Designing a minibinder against UvrC

The target is UvrABC system protein C from Pseudomonadota, or possibly one domain of it: MINPHLKWSAPHSLRLSADKQSYEVDLAQIPTKPGVYVFYRNHGSTFKALYVGKADNLRSRIKQQLNNHKLMVGIQNAPNGARLLCFGELQLKPGQDSAKAQLAAEKLMIRHFIEEGHVLFNQQGVQRRVQTLSNVRPPALNMLIPLSTQIEA

The starting design is a 69-residue minibinder: SQFAKLSVEDKLILTNATVKGALQEGPKITKEILLNYGKMLGVDVKVTEDPESLKKAYDELTEVIKAQQ

Modelled complex:
Amino acid sequence: MINPHLKWSAPHSLRLSADKQSYEVDLAQIPTKPGVYVFYRNHGSTFKALYVGKADNLRSRIKQQLNNHKLMVGIQNAPNGARLLCFGELQLKPGQDSAKAQLAAEKLMIRHFIEEGHVLFNQQGVQRRVQTLSNVRPPALNMLIPLSTQIEA
Amino acid sequence: SQFAKLSVEDKLILTNATVKGALQEGPKITKEILLNYGKMLGVDVKVTEDPESLKKAYDELTEVIKAQQ
Repeated sequence: MINPHLKWSAPHSLRLSADKQSYEVDLAQIPTKPGVYVFYRNHGSTFKALYVGKADNLRSRIKQQLNNHKLMVGIQNAPNGARLLCFGELQLKPGQDSAKAQLAAEKLMIRHFIEEGHVLFNQQGVQRRVQTLSNVRPPALNMLIPLSTQIEA
Repeated sequence: SQFAKLSVEDKLILTNATVKGALQEGPKITKEILLNYGKMLGVDVKVTEDPESLKKAYDELTEVIKAQQ
């Protein structure tokens, strides 16, 4: 079992480009290291994550995402507030697999945001494995034993 | 608009995520988002802060997007 560890950056402001097609950020301040990144919105005391991703190289991946038309449109048309970026650099111990640690960290952060009530642009299509239990019961147990029940894996 | 150039699938993904997120912040923000998405789609959306009105407006926008297939 991998227990990933992330060291998070301070917030970075996203500035809308002059042609309003994309956002800009100072890429030189983003490390070329593996990690997880979050595009988010802040208005007053409200913080809402919009998109979570992982990267072998945070700088390169974030640069690529600034050219992702769907993502840029989504961020631009979110509710009012500051558009921001933060990133967590993976802190790997000897013998830990970076790719597995990235995936684990990304999934844990996405789960955290969903559980906290955030709605991410990249959470659609994520399926949980669902197991269904089926029962056959005598009538005396109808009020206790269900015909079926489900658990999310 | 830039939104109009997206695929139907991407329009549905963004609309769903943005409206669901706005609902958690409140009916005023949700109304504003629905009006903005109506404008981007060229639809004159009739919406109030009432929960049933918000749902009806969202369903209307969703059907407009699906009709572009």

Nothing here has been assayed; all structures and effects on binding are model predictions.

The binder's opening loop and the start of helix 1 lie against the target helix bearing His69, Lys70 and Val73. Helix 1 continues past the target's Phe121 toward Lys48 and Arg41, while helix 2 covers the target's Asn77 and Pro79. Each variant is compared with the reference, the best design so far.

1. Problem: Can you tell me whether L14G with E25D is predicted to improve or worsen binding? Solution: It worsens it greatly, and no reliable complex emerges. Helix 1's Leu14 nestles against the target's Lys70, Val73, Gly74 and Phe121, while Glu25 pairs with the target's Arg41. Glycine removes that packing and aspartate shortens the acid's reach; either could matter.

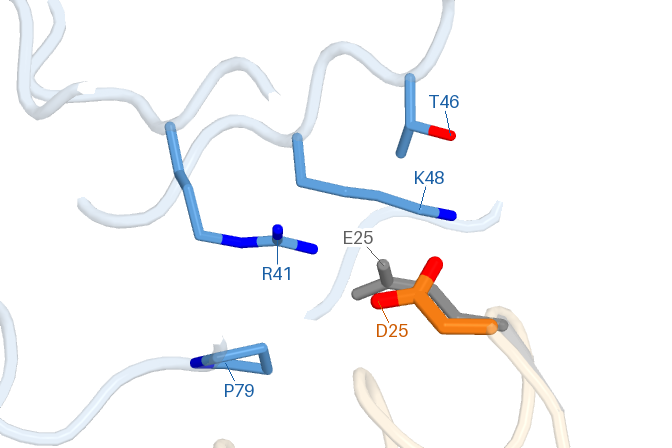
E25D overlaid on the reference pose near Arg41 and Lys48, with old side chains gray, new ones orange and target residues blue. Each close-up shows one of several predicted models, with close polar atoms joined by dashes; only those that persist from model to model count as bonds in the text.

2. Problem: What is the expected binding outcome of I33Y with Y37W? Solution: Probably much diminished binding, with no dependable placement. In helix 2, Ile33 rests on the target's Pro79 and Tyr37 on its Asn77. Larger rings may not fit there.

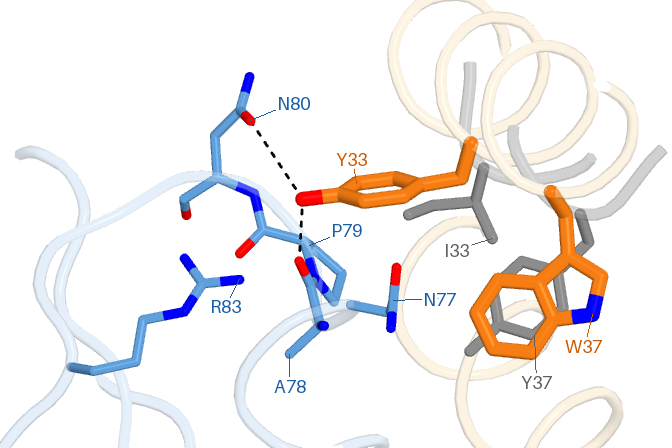
I33Y and Y37W beside the target's Asn77 and Pro79.

3. Problem: Should Q24E with N36D be considered a predicted gain-of-binding variant? Solution: No, it loses heavily and finds no clear position. Gln24 hydrogen-bonds to the target's Lys48 and Gly117 backbone; Asn36 only grazes the target's Asn77. Glutamate cannot donate a hydrogen bond, which may matter at Gly117.

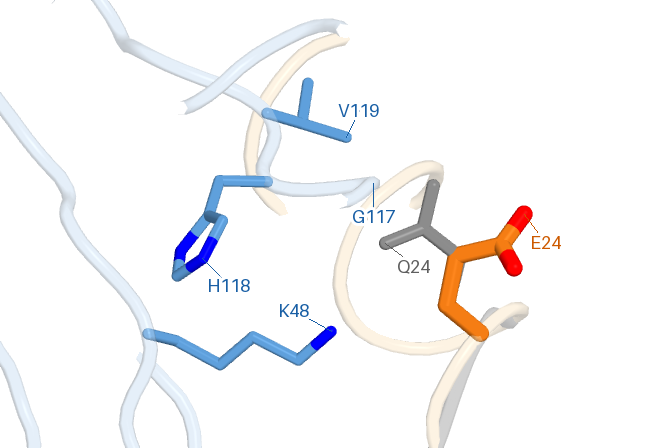
Q24E overlaid on the reference pose near the target's Lys48 and Gly117.

4. Problem: How would Q2L with K20I change the binder's modelled engagement? Solution: It strengthens engagement. Loop residue 2 trades a hydrogen bond with the target's Gln21 for packing on His69 and Val73, plausibly burying more nonpolar surface. Lys20 lay on the target's Val119; Ile20 merely brushes Val119 and Val130. Both edits carry forward.

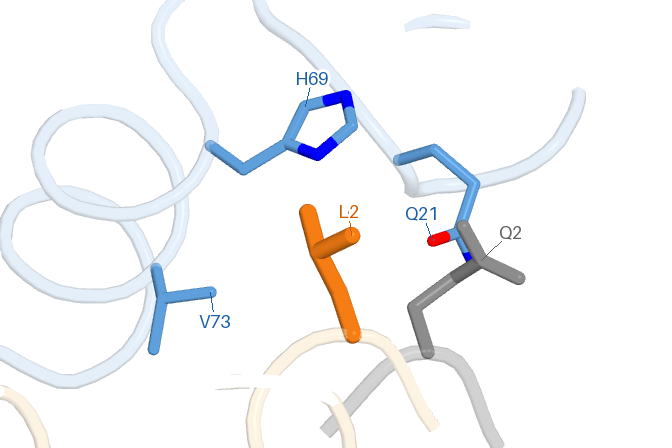
Q2L beside the target's Gln21, His69 and Val73.

5. Problem: Is L12F with I20V predicted to improve or worsen binding? Solution: It improves it. The smaller Val20 settles against the target's Thr132, and Ile13 gains contact with the target's Gln124, suggesting a better-seated helix 1. Neither Leu12 nor Phe12 touches the target consistently here. This becomes the reference.

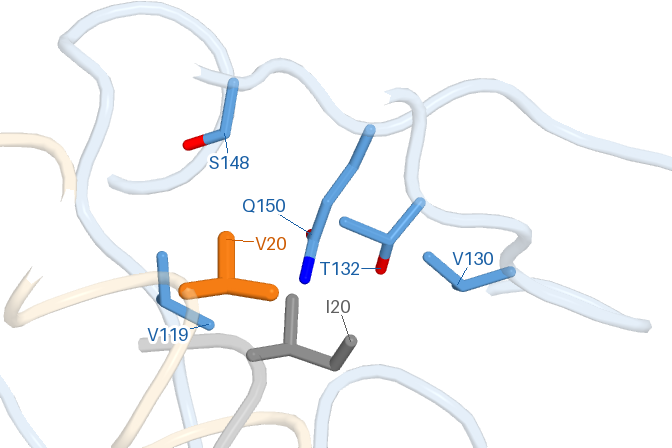
I20V near the target's Val119, Val130 and Thr132.

6. Problem: What is the expected outcome of L2Y with L23M? Solution: Probably much diminished binding. Tyr2 reaches the target's Gln21 and keeps His69 but leaves Val73, while the binder's Leu6 loses both His69 and Val73. The ring may displace the loop. Helix 1's Leu23 skims the target's Ser134; methionine makes no lasting contact.

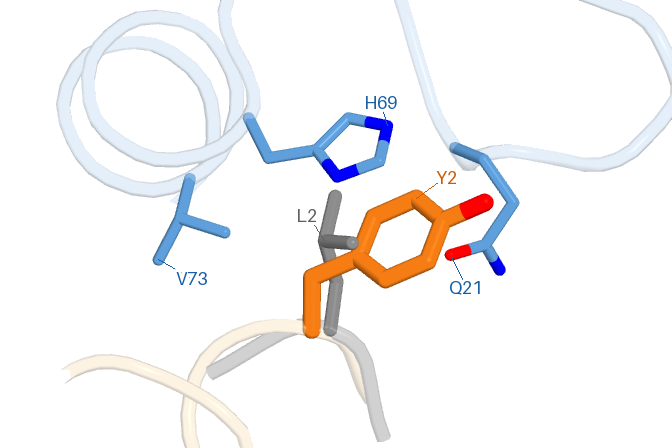
L2Y beside the target's Gln21, His69 and Val73.

7. Problem: Should L23I with E25D count as a predicted gain? Solution: No, it loses binding. Asp25 preserves the salt bridge to the target's Arg41, and Ile23 gives up only a faint touch on its Ser134. These contacts do not explain the decline.

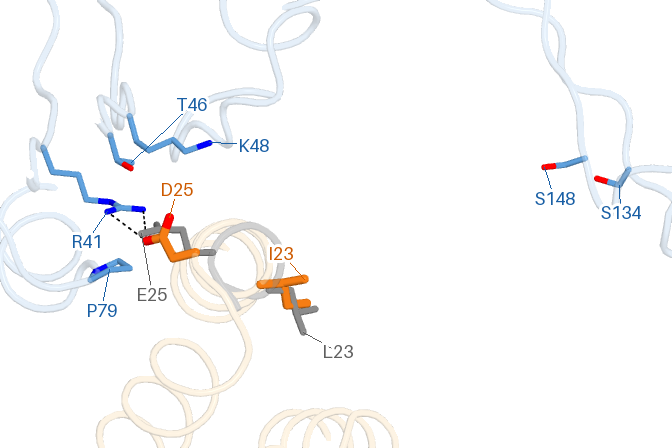
E25D and L23I with the target's Arg41, Lys48 and Ser134.

8. Problem: How would E25S with I29M change modelled engagement? Solution: It weakens engagement sharply, leaving the pose uncertain. Serine cannot replace Glu25's salt bridge to the target's Arg41, and flexible methionine may cover the target's Pro79 less well than helix 2's Ile29.

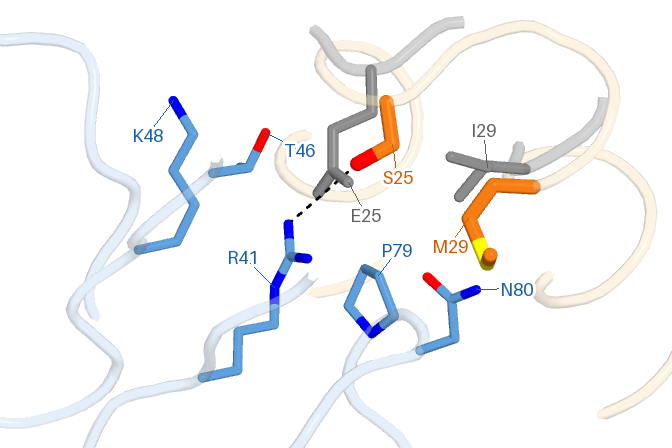
E25S and I29M near the target's Arg41 and Pro79.

9. Problem: Can you tell me whether L14F with E25R improves or worsens predicted binding? Solution: It worsens it greatly, with no credible pose. Phenylalanine may crowd Leu14's niche beside the target's Gly74, and Arg25 would bring positive charge toward the target's Arg41.

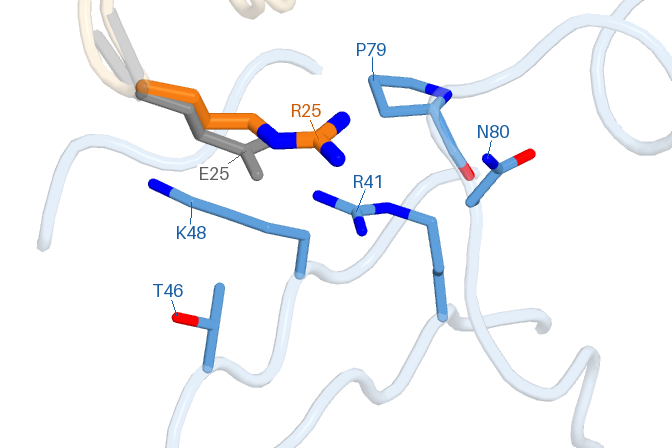
E25R overlaid on the reference pose near the target's Arg41 and Lys48.

10. Problem: What is the expected outcome of Q24E with I33H? Solution: Probably much diminished binding, without a settled complex. Glutamate again removes the amide that bonds to the target's Gly117 backbone, while histidine puts a polar ring where Ile33 meets the target's Pro79. Either could be responsible.

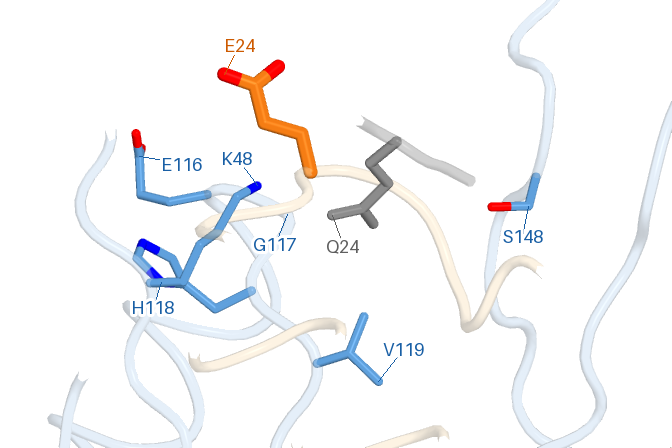
Q24E overlaid on the reference pose with the target's Lys48, Gly117 and Val119.

11. Problem: Should N16T with L23I be considered a predicted gain-of-binding variant? Solution: Yes, it gains binding. Asn16 had no regular partner, but Thr16 leans on the target's Arg128, and residue 23 exchanges its glancing Ser134 contact for packing on the target's Val130. Helix 1 apparently grips more surface. L23I also appeared in variant 7, so its effect may depend on its companion. Both edits are kept.

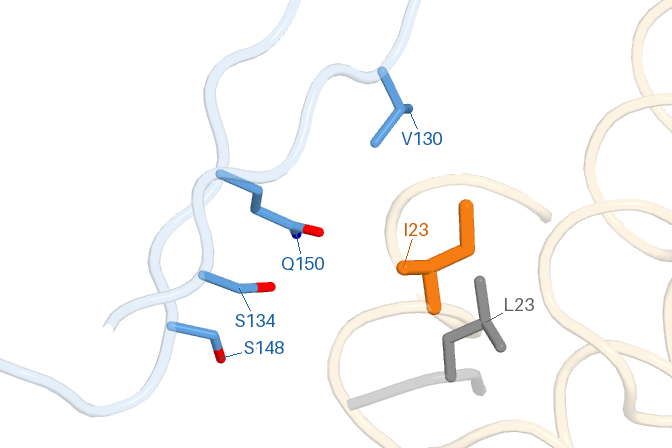
L23I near the target's Val130 and Ser134.

12. Problem: How would D10W with Q24M change modelled engagement? Solution: It weakens engagement severely, and placement becomes unreliable. Helix 1's Asp10 forms a salt bridge with the target's Lys70, and Gln24 bonds to its Lys48 and Gly117. The hydrophobic replacements cannot reproduce those pairings.

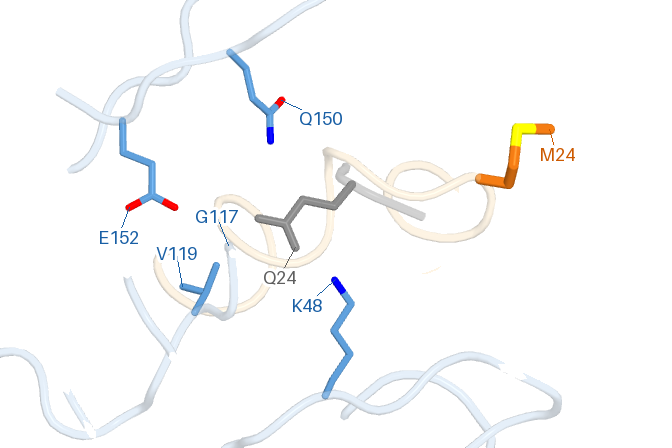
Q24M overlaid on the reference pose near the target's Lys48 and Gly117.

13. Problem: Is L14N with E25Q predicted to improve or worsen binding? Solution: It worsens it greatly, yielding no trustworthy complex. Asparagine puts a polar group into Leu14's largely nonpolar site by the target's Val73 and Phe121, and glutamine removes the charge facing its Arg41.

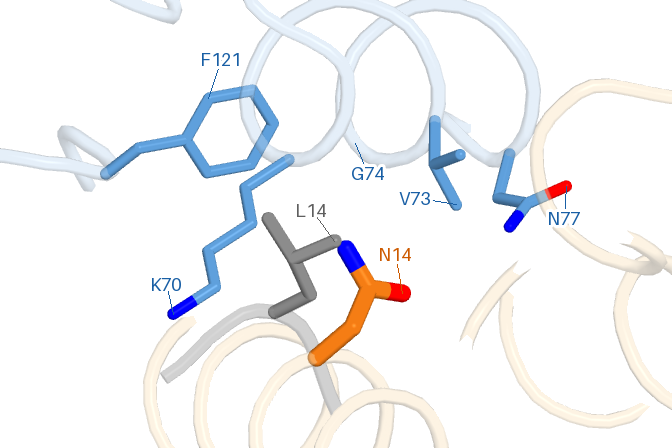
L14N among the target's Lys70, Val73, Gly74 and Phe121.

14. Problem: What is the expected outcome of I13E with E25Q? Solution: Probably much diminished binding. Glu13 gains a salt bridge to the target's Lys70 but forfeits Ile13's packing there and on Phe121, Gln124 and Gly125. Gln25 holds the target's Arg41 by a hydrogen bond instead of a salt bridge. The binder's Ile23 also leaves Val130, and its Tyr58 releases the Arg128 backbone. The new ion pair seems poor compensation.

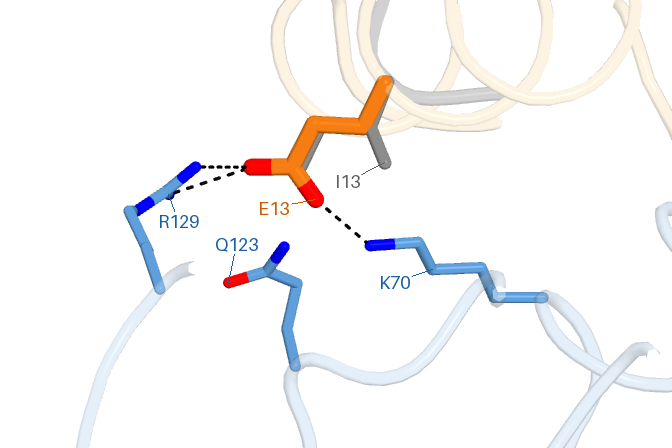
I13E near the target's Lys70 and Gln123, with the old binder overlaid on the new pose.

15. Problem: Should L14H with V20R count as a predicted gain? Solution: No, it loses heavily, and its position is unresolved. Histidine may be too polar and rigid for Leu14's site, while long, charged arginine replaces a valine now resting on the target's Val130.

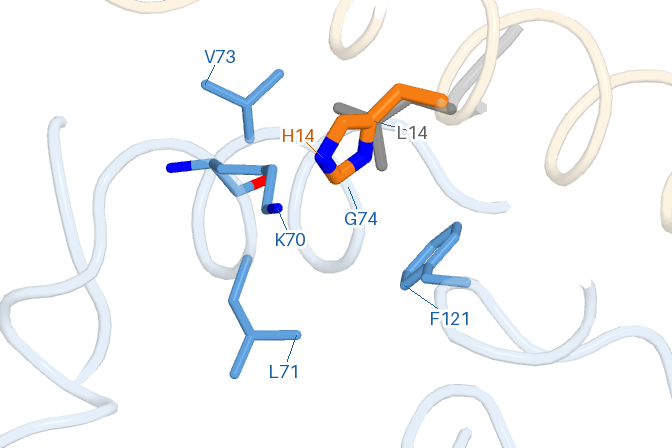
L14H beside the target's Lys70, Val73 and Phe121.

16. Problem: How would L2I with Y58N change modelled engagement? Solution: It weakens engagement sharply. Ile2 keeps the target's Gln21 and Val73 but loses His69, as does Leu6. In helix 3, Asn58 seems too short for Tyr58's bond to the target's Arg128 backbone. Val20 picks up the target's Val119, but Ile13 slips off Phe121 and Gln124.

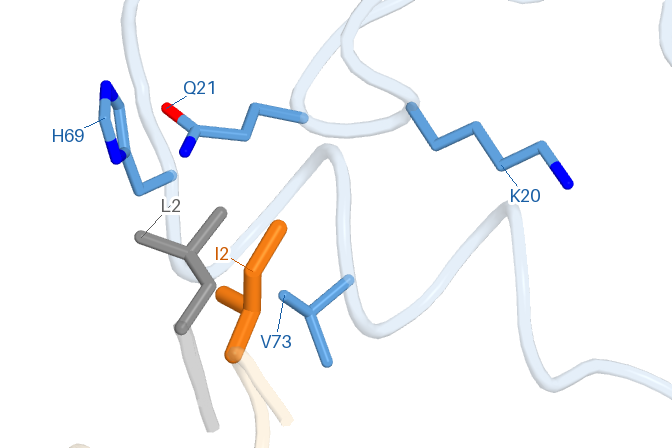
L2I near the target's Gln21, His69 and Val73.

17. Problem: Can you tell me whether V20I with Y58M improves or worsens predicted binding? Solution: It worsens it. Residues 20 and 23 both lose the target's Val130, with Ile20 only grazing Val119. Methionine lacks the hydroxyl that presumably ties Tyr58 to the target's Arg128 backbone. Either edit might unseat this edge.

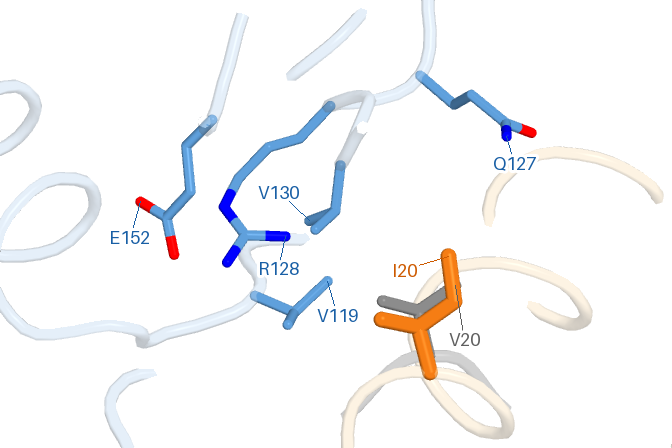
V20I near the target's Val119, Arg128 and Val130.

18. Problem: What is the expected outcome of G21N with K66T? Solution: Probably much diminished binding, with no convincing pose. Helix 1's Gly21 just touches the target's Val119, where a side chain may crowd the interface. In helix 3, threonine probably cannot match Lys66's reach to hydrogen-bond with the target's Gln127.

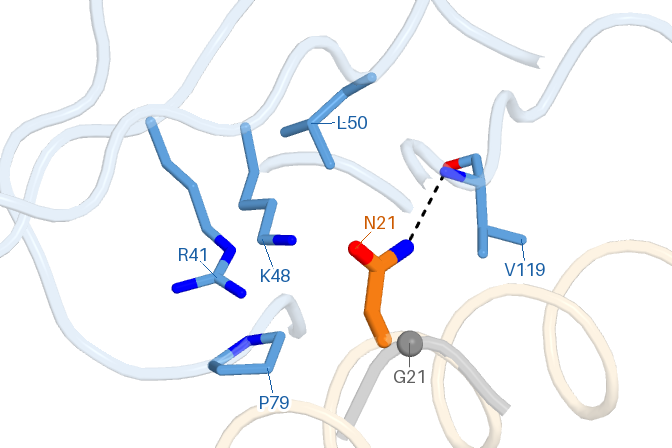
G21N near the target's Arg41, Lys48 and Val119.

The best design is variant 11, carrying Q2L, L12F, N16T, K20V and L23I: SLFAKLSVEDKFILTTATVVGAIQEGPKITKEILLNYGKMLGVDVKVTEDPESLKKAYDELTEVIKAQQ

It is predicted to bind far better than the start, with a confidently modelled interface. Because edits came in pairs, individual contributions remain inferences.

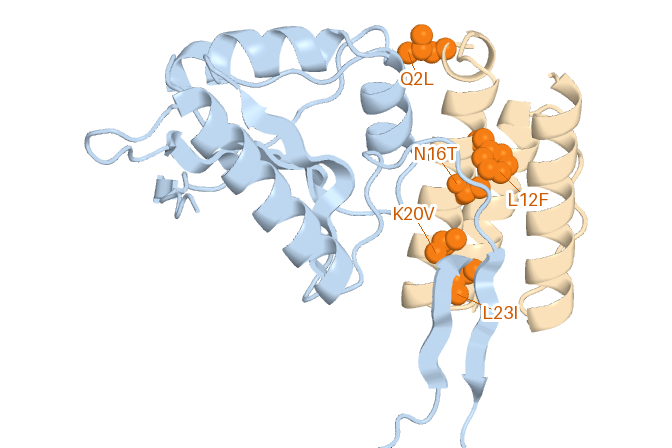
The final complex, with the target pale blue, the binder pale orange and side chains that differ from the start as orange spheres.

What does this target want? The predictions favor a hydrophobic core, with the binder's Leu2, Phe3, Leu6, Ile13, Leu14 and Ala17 covering the target's His69, Lys70, Val73 and Phe121. Along the target's Val126 to Val130, they favor Phe12 followed by compact, branched Thr16, Val20 and Ile23. Isoleucines at binder positions 29 and 33 suit Pro79, while Asn36, Tyr37 and Met40 meet Asn77.

The favored polar anchors, binder residue first, are Asp10 to Lys70, Glu25 to Arg41, Gln24 to Lys48 and the Gly117 backbone, Tyr58 to the Arg128 backbone, and Lys66 to Gln127. The predictions argue against replacing Leu14, changing those anchors' charge or reach, putting charge at 13 or 20, and adding bulk at 2, 21, 33 or 37.